Designing a nanobody against a four helix bundle protein

A histidine sits among charged and small side chains on one helix of the target, a four helix bundle protein from Polyangium fumosum, and offers its ring to a 119-residue nanobody. All structures and binding effects here are computed, and none has been tested by experiment.

Target sequence: MPACSGGARPSRPRRPRASRSGRLRAVRGFASQPCTTLRARAWDRGPRSGKEVAMALKIYSVTIEMLRRLRPVIEKIGGKDANLADQLRRAATSVPLNLHEGAYSQGRNERARWHTAMGSAAEVRACLDVAEALGYVEAVDHGLRDSLDHIIATLYRLTQR

Starting nanobody: QVKLQESGGGLVQPGESLTLSCAVSVRSFKILEMGWYRQAPGKQREMVASIFILDFEDYLDSVKGRFTVSRDNTKNTVKLQMNSLKPEDTAIYYCNAGVSRDNKYESYWGQGTQVTVSS

In silico complex, binder last:
Amino acid sequence: MPACSGGARPSRPRRPRASRSGRLRAVRGFASQPCTTLRARAWDRGPRSGKEVAMALKIYSVTIEMLRRLRPVIEKIGGKDANLADQLRRAATSVPLNLHEGAYSQGRNERARWHTAMGSAAEVRACLDVAEALGYVEAVDHGLRDSLDHIIATLYRLTQR
Amino acid sequence: QVKLQESGGGLVQPGESLTLSCAVSVRSFKILEMGWYRQAPGKQREMVASIFILDFEDYLDSVKGRFTVSRDNTKNTVKLQMNSLKPEDTAIYYCNAGVSRDNKYESYWGQGTQVTVSS
């Protein structure tokens, strides 16, 4: 069930715990119609869009785990450079929020949200590079870096240039 | 420079198996994703199987259970084991690698190898 909110990034602030539960079950309504007609119309609507949503939902948990791993890093950076810590925090939280919003949007707003998520993920990587270069933290854990790289690779596919 | 070289294509009978292999030669790049795409005459190129840096695998629905992607990080090689081949699997198969250096993600492609499943 795609969300209709389309806007640019309205979900970021104050997005109430959008847990209206349930991934609505699915858009399987097509099953109630004659199979031939439903198959033809579902086929015409672009299985690619459904595959893209499934891919986005697959990595959502990876993005949440990334936040969990980033928390102590952000705290350590914040003890030395509050501005960089704020920048990292904003970019990191933007990733799952825009990924989730894009999965429930329709049409061109979907890709715009995923483009934003990709830019935010690249910014997370840049903030970590800066923090390491300035000596605020030691080399960031390889698992965290690999998760971030996985997120970026997946978003690159979703946003195709 | 990033170079990709496919091998293992050929002509087979329905129900038979093939293994495609792709050697990925990179310097100063981190490989984030390796995989296989295919393009049949008159059709758009489609992703068949890929494997990400965290070993997550992604498959085209029509090949799940029949095809398996794997990689050997010591040789930077990605393989596609294709079992129970069908005539509709006939296509040119392309190796693909997504790589990163610094903050730049780039995608590179092989030249392609023909797979033909006779009917």
């Amino acid at each position: 069930m795609p969300a209709c909110s389309g806007g640019a990034r309205p979900s970021r602030p104050r997005r109430p715990r959008a847990s209206r539960s349930g991934r609505l079950r699915a858009v399987r309504g097509f099953a109630s119609q004659p199979c031939t007609t439903l198959r033809a119309r579902a086929w015409d609507r672009g299985p690619r869009s459904g595959k893209e949503v499934a891919m986005a939902l697959k990595i959502y948990s990876v993005t949440i785990e990334m936040l969990r791993r980033l928390r102590p890093v952000i705290e350590k950076i914040g003890g030395k450079d509050a501005n960089l810590a704020d920048q990292l925090r904003r970019a990191a939280t933007s990733v799952p929020l825009n990924l989730h919003e894009g999965a429930y949007s329709q049409g061109r707003n979907e890709r715009a949200r995923w483009h934003t998520a990709m830019g935010s993920a690249a910014e997370v990587r840049a903030c970590l590079d800066v923090a390491e270069a300035l000596g605020y933290v030691e080399a960031v854990d390889h698992g965290l870096r690999d998760s971030l790289d996985h997120i970026i690779a997946t978003l690159y596919r979703l946003t195709q240039r | 420079q990033v170079k990709l070289q496919e091998s293992g294509g050929g002509l087979v009978q329905p129900g038979e198996s093939l293994t495609l292999s792709c050697a990925v030669s990179v310097r100063s790049f981190k490989i984030l994703e390796m995989g296989w795409y295919r393009q049949a005459p008159g059709k758009q190129r489609e992703m068949v199987a890929s494997i990400f840096i965290l070993d997550f695998e992604d498959y085209l629905d029509s090949v799940k259970g029949r095809f398996t992607v794997s990689r050997d990080n010591t040789k930077n090689t990605v393989k596609l084991q294709m079992n129970s081949l069908k005539p509709e699997d006939t296509a040119i198969y392309y190796c693909n690698a997504g790589v990163s250096r610094d903050n730049k993600y780039e995608s590179y492609w092989g030249q392609g190898t023909q797979v033909t499943v006779s009917s």

Positions are numbered sequentially along each chain, not by an antibody scheme. The histidine is the target's H150, and the binder's F52, I53, L54 and F56, all in the CDR2 loop, gather around it. In CDR1, the binder's K30 pairs with the target's D146 and D149. Each variant is made from the best design so far, called the template, and compared with it.

Problem. Classify the D58Y/S100R variant as predicted to enhance, reduce or preserve affinity.

Solution. Strongly affinity-enhancing in the model, so it becomes the template. In CDR2, D58 gives up a salt bridge with the target's R157, and Y58 lies against the target's A54, M55 and K58. In CDR3, S100 loses a hydrogen bond to the target's R125, while R100 pairs with D149 despite the nearby positive charge of R125. The binder shifts: its F52 reaches T154, its N96 hydrogen-bonds to R157, and its S50 and F52 leave R157. The new ring contact and charge pair may both help.

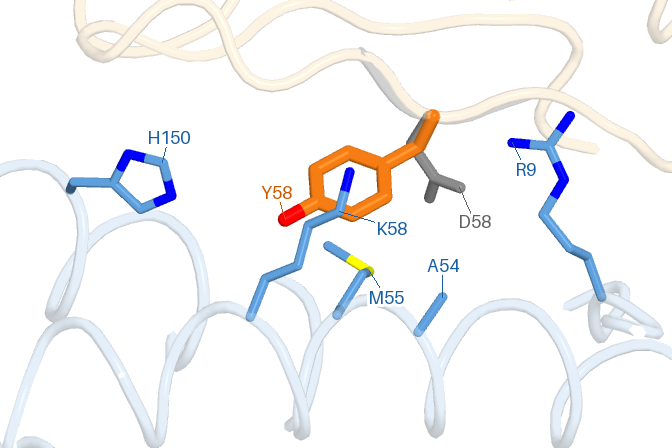
D58Y near the target's A54, M55 and K58, with the old binder laid onto the new pose, the old side chain gray, the new one orange and target residues blue. Throughout, dashed lines are the polar contacts of just the one model drawn; a bond that most other predictions lack is treated as absent in the text.

Problem. Good or bad for predicted binding: L54F/E106I?

Solution. Very bad, and the template stays. The binder's L54 rests against the target's D146 and H150, while E106 in CDR3 only grazes Y156. The variant has no reliable placement, so its contacts are unknown. A rigid ring may fit poorly where leucine sits.

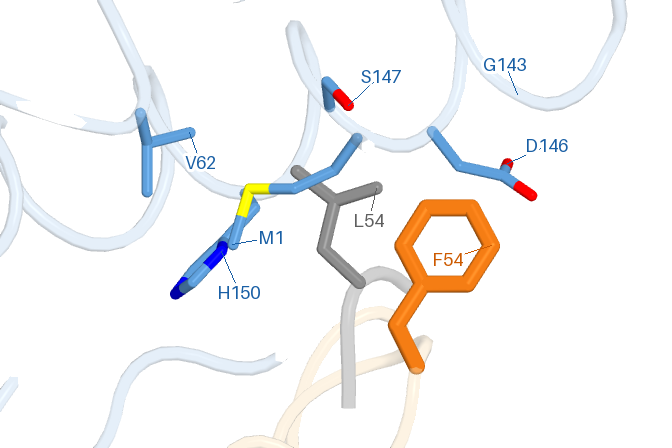
L54F beside the target's D146, S147 and H150.

Problem. Is G98V/R100K bad news for predicted binding?

Solution. No, it is neutral news, and neither replacement is kept. In CDR3, G98 scarcely reaches the target's R157, whereas V98 touches Y156 and R157. K100 preserves the salt bridge with D149, suggesting that either positive side chain can serve. As the pose shifts, the binder's N103 and Y105 gain hydrogen bonds to R125, but its L54 leaves D146.

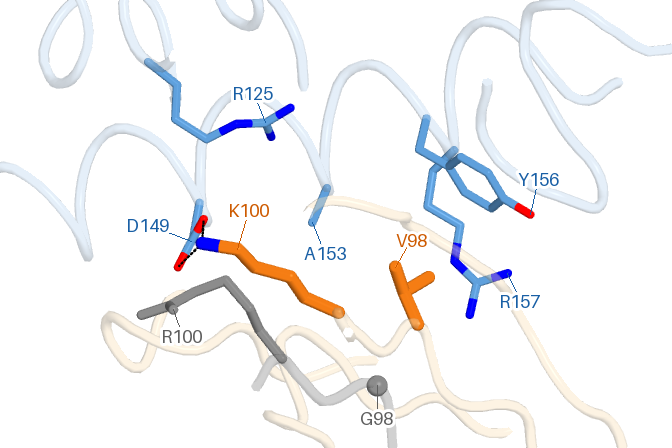
G98V/R100K with the target's R125, D149, Y156 and R157.

Problem. Is E33N/E57D likely to hurt the interaction?

Solution. Yes, it likely hurts a great deal, and is set aside. E33 in CDR1 forms a salt bridge with the target's R157, while E57 in CDR2 brushes K58. The model cannot place the variant with confidence. Neutral asparagine cannot supply that bridge, a plausible cause, though shortening E57 may also matter.

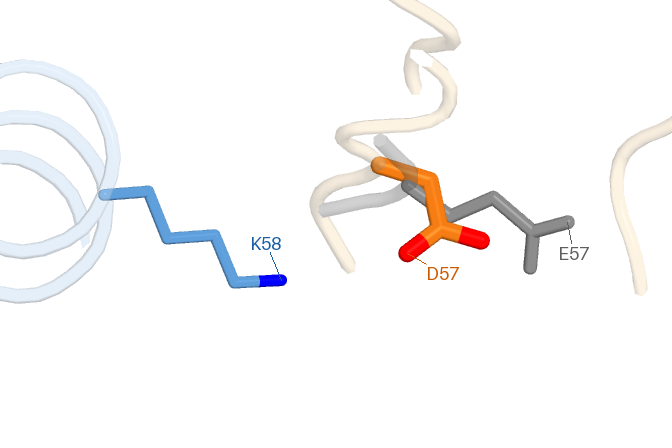
E57D near the target's K58, laid onto the template's pose.

Problem. Classify the predicted effect of F52I/S107N on affinity.

Solution. Strongly affinity-reducing, so the template stands. The binder's F52 spans the target's M55, H150, A153 and T154, while S107 in CDR3 just skims Y156 and R157. No dependable pose emerges. Isoleucine is hydrophobic too, but may lack the reach and flat face that this patch needs.

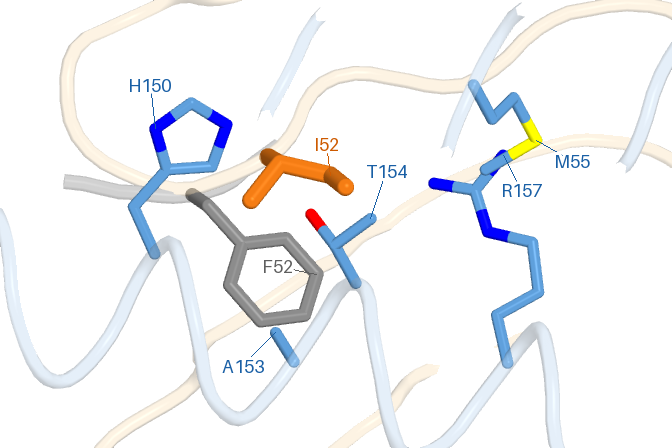
F52I among the target's M55, H150, A153 and T154.

Problem. Good or bad for modelled binding: F52Y/R100F?

Solution. Very bad, and neither is carried forward. Tyrosine adds a hydroxyl to the binder ring that meets the target's M55 and H150, and F100 cannot form the salt bridge with D149. The pose is uncertain. Either a buried polar group or the missing charge could be responsible.

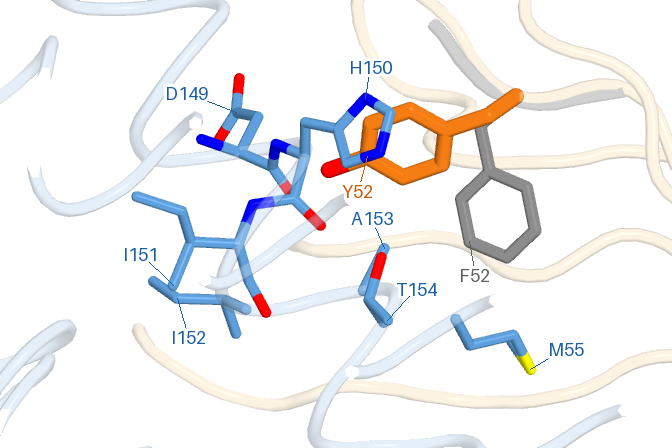
F52Y near the target's M55, H150 and T154, laid onto the template's pose.

Problem. Does E33P/Y58D spell trouble for binding?

Solution. Yes, predicted binding suffers badly, and the template holds. Proline removes the binder's charge partner for R157 and constrains the CDR1 backbone. Aspartate removes the ring lying along the target's A54, M55 and K58. With no trustworthy pose, the two losses cannot be weighed separately.

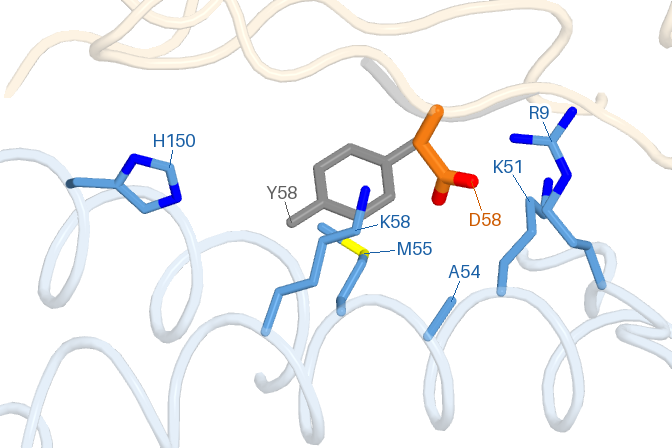
Y58D near the target's A54, M55 and K58, laid onto the template's pose.

Problem. Would you expect L32Y/Y59G to hurt the interaction?

Solution. Yes, the model predicts severe harm, and the variant is dropped. L32 in CDR1 nestles against the target's D149 and A153, while Y59 in CDR2 has no lasting target contact. The variant finds no clear position. Tyrosine may crowd the helix, or glycine may loosen the binder's own structure.

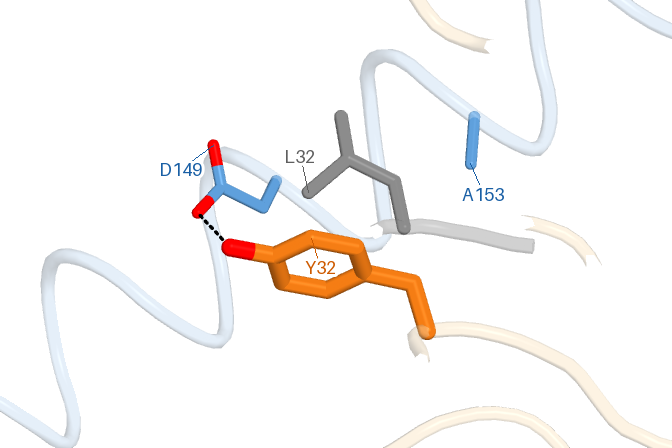
L32Y beside the target's D149 and A153.

Problem. Classify L32F/R100A by its predicted effect on affinity.

Solution. Strongly affinity-reducing, and the template is unchanged. Phenylalanine enlarges the binder side chain facing the target's D149 and A153, while A100 cannot pair with D149. The placement is unreliable, so crowding and lost charge both remain possible explanations.

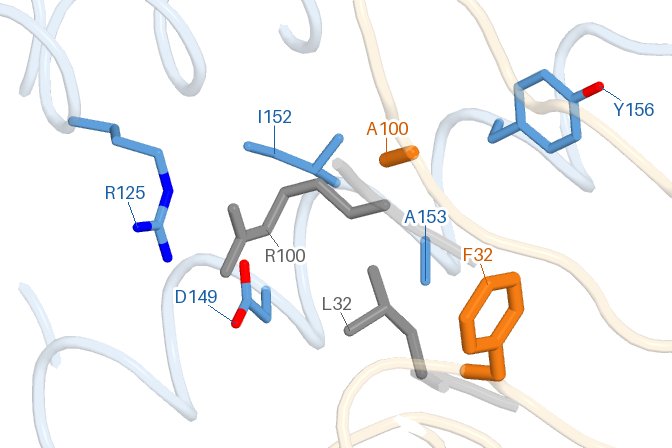
L32F/R100A near the target's R125, D149 and A153, laid onto the template's pose.

Problem. Good or bad for predicted binding: L32A/S107D?

Solution. Very bad, so it is discarded. Alanine shrinks the binder's contact with D149 and A153, and aspartate adds a charge near the target's Y156 and R157. The model settles on no convincing pose. Larger and smaller residues have both fared poorly at position 32, hinting that leucine's size suits it, although each came with another replacement.

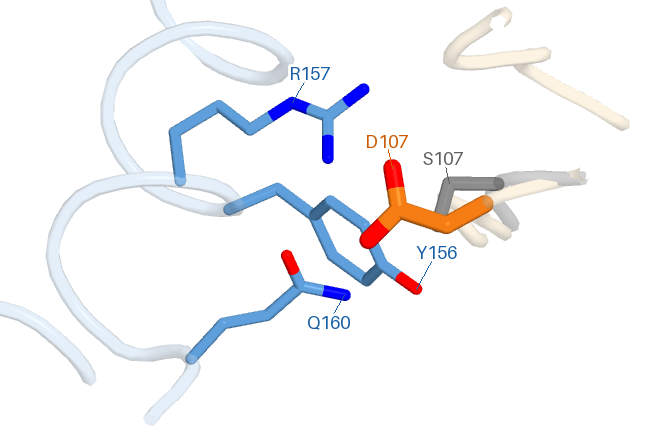
S107D near the target's Y156, R157 and Q160, laid onto the template's pose.

Problem. Is Y58A/R100P bad news for binding?

Solution. Yes, predicted binding falls sharply, and the template remains. Alanine strips away the ring that meets the target's A54, M55 and K58. Proline removes the charge partner of D149 and restricts the CDR3 backbone. Any of these could matter, and the pose is too doubtful to decide.

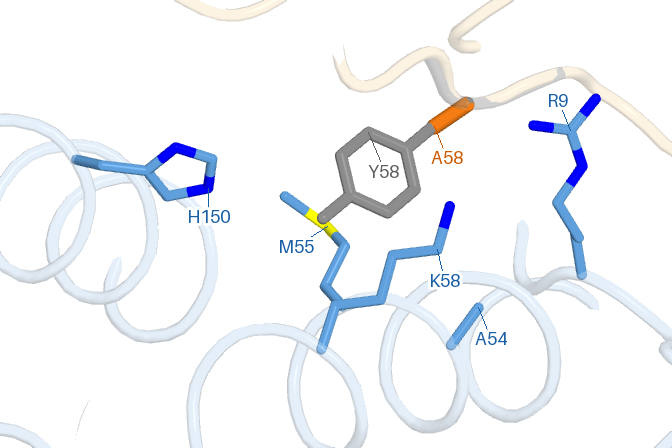
Y58A near the target's A54, M55 and K58, laid onto the template's pose.

Problem. Could you say whether I53K/G98Y is likely to hurt the interaction?

Solution. It likely hurts greatly, and is not kept. The binder's I53 touches the target's D146 and H150, whereas K53 forms a salt bridge with D146 but leaves H150. Y98 lies against A153 and Y156, where glycine only grazes R157. The binder adopts a different pose, so these attractive new contacts may come at the expense of the overall fit.

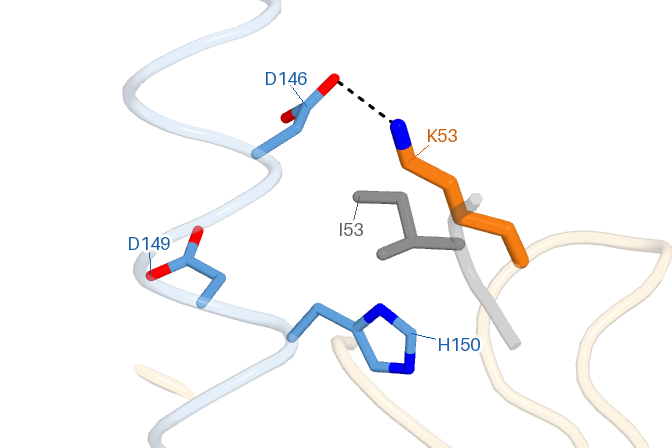
I53K beside the target's D146, D149 and H150.

Problem. Classify the modelled effect of F52L/G98N on affinity.

Solution. Affinity-reducing, so the template stays. The binder's L52 keeps the target's H150 and T154 but loses M55 and A153, and N98 finds no stable partner. The pose shifts, and the binder's N96 loses its hydrogen bond to R157. Leucine appears to cover only part of phenylalanine's patch.

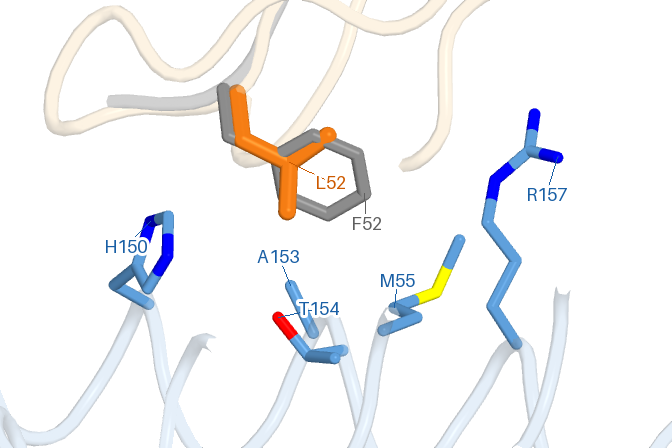
F52L among the target's M55, H150, A153 and T154.

Problem. Good or bad for predicted binding: G98L/D102G?

Solution. Very good, and this becomes the template. Where G98 hardly reaches the target's R157, L98 settles against A153 and Y156. In the same loop, D102 has no steady contact, and G102 lightly touches R125. Leucine plausibly fills a hydrophobic gap, but glycine may also help by freeing the loop. Valine and tyrosine also make contacts from position 98 without an overall gain, so shape or the accompanying replacement seems to matter.

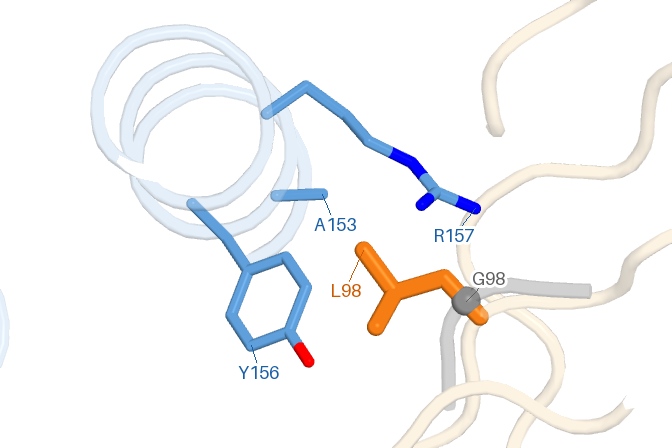
G98L beside the target's A153, Y156 and R157.

Problem. Does I53T/S107D mean bad news for binding?

Solution. Yes, predicted binding suffers, and the template holds. The binder's D107 turns a faint touch into hydrogen bonds with the target's Y156 and Q160 and a salt bridge with R157, which E33 also leans against. But T53 loses isoleucine's contacts with D146 and H150, and the L54 backbone loses a hydrogen bond to H150. The losses around the histidine may outweigh the polar gains.

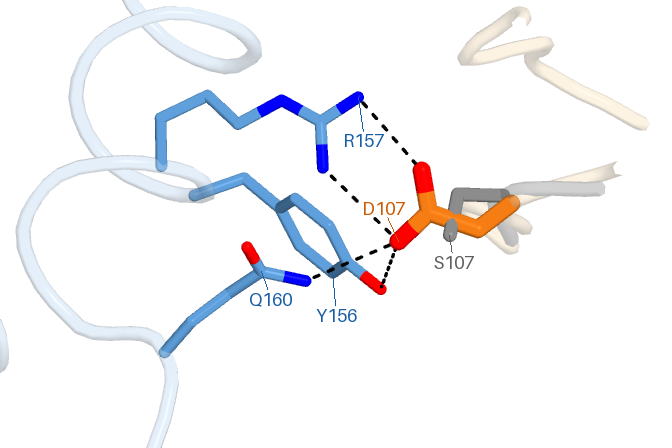
S107D with the target's Y156, R157 and Q160.

Problem. Is N103A/K104R likely to hurt the interaction?

Solution. No, it probably stays about the same, and the template is retained. In CDR3, N103 only brushes the target's R125, and A103 makes no steady contact. Neither lysine nor arginine at 104 holds on to the target, so little appears to be at stake.

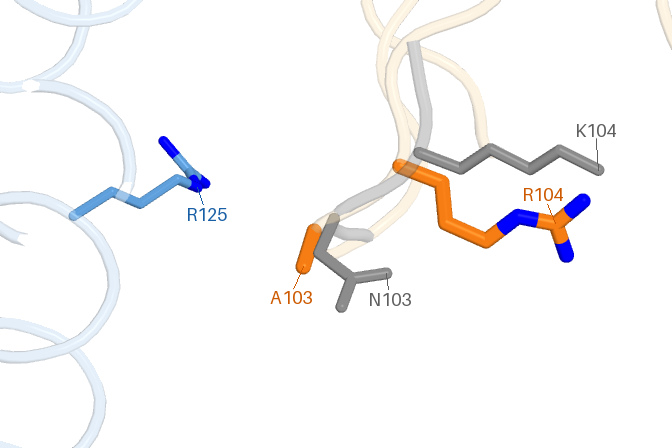
N103A/K104R near the target's R125.

The best design carries D58Y/G98L/S100R/D102G. It has a confidently modelled interface and is predicted to bind far better than the starting nanobody.

Final nanobody: QVKLQESGGGLVQPGESLTLSCAVSVRSFKILEMGWYRQAPGKQREMVASIFILDFEYYLDSVKGRFTVSRDNTKNTVKLQMNSLKPEDTAIYYCNALVRRGNKYESYWGQGTQVTVSS

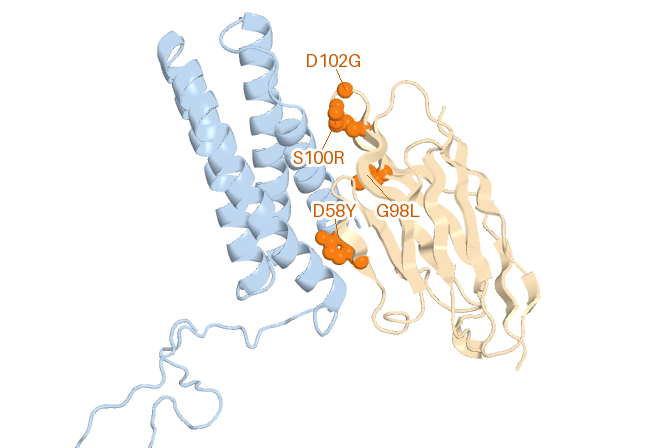
The whole final complex, with the target pale blue, the binder pale orange and side chains that differ from the start as orange spheres.

Because replacements come in pairs, the preferences of single positions are inferences. The predictions favor hydrophobic cover around the target's H150, supplied by the binder's F52, I53, L54 and F56. They also favor a tyrosine at binder position 58 against the target's M55 and K58, and leucines at 32 and 98 beside A153, with L98 and Y105 meeting Y156. Around these they favor matched charges: the binder's K30 with D146 and D149, arginine or lysine at 100 with D149, and E33 with R157. Binder positions 103 and 104 appear tolerant. The predictions argue against replacing F52, resizing L32, removing Y58 or the charges at 33 and 100, and giving up contact with H150 for new salt bridges.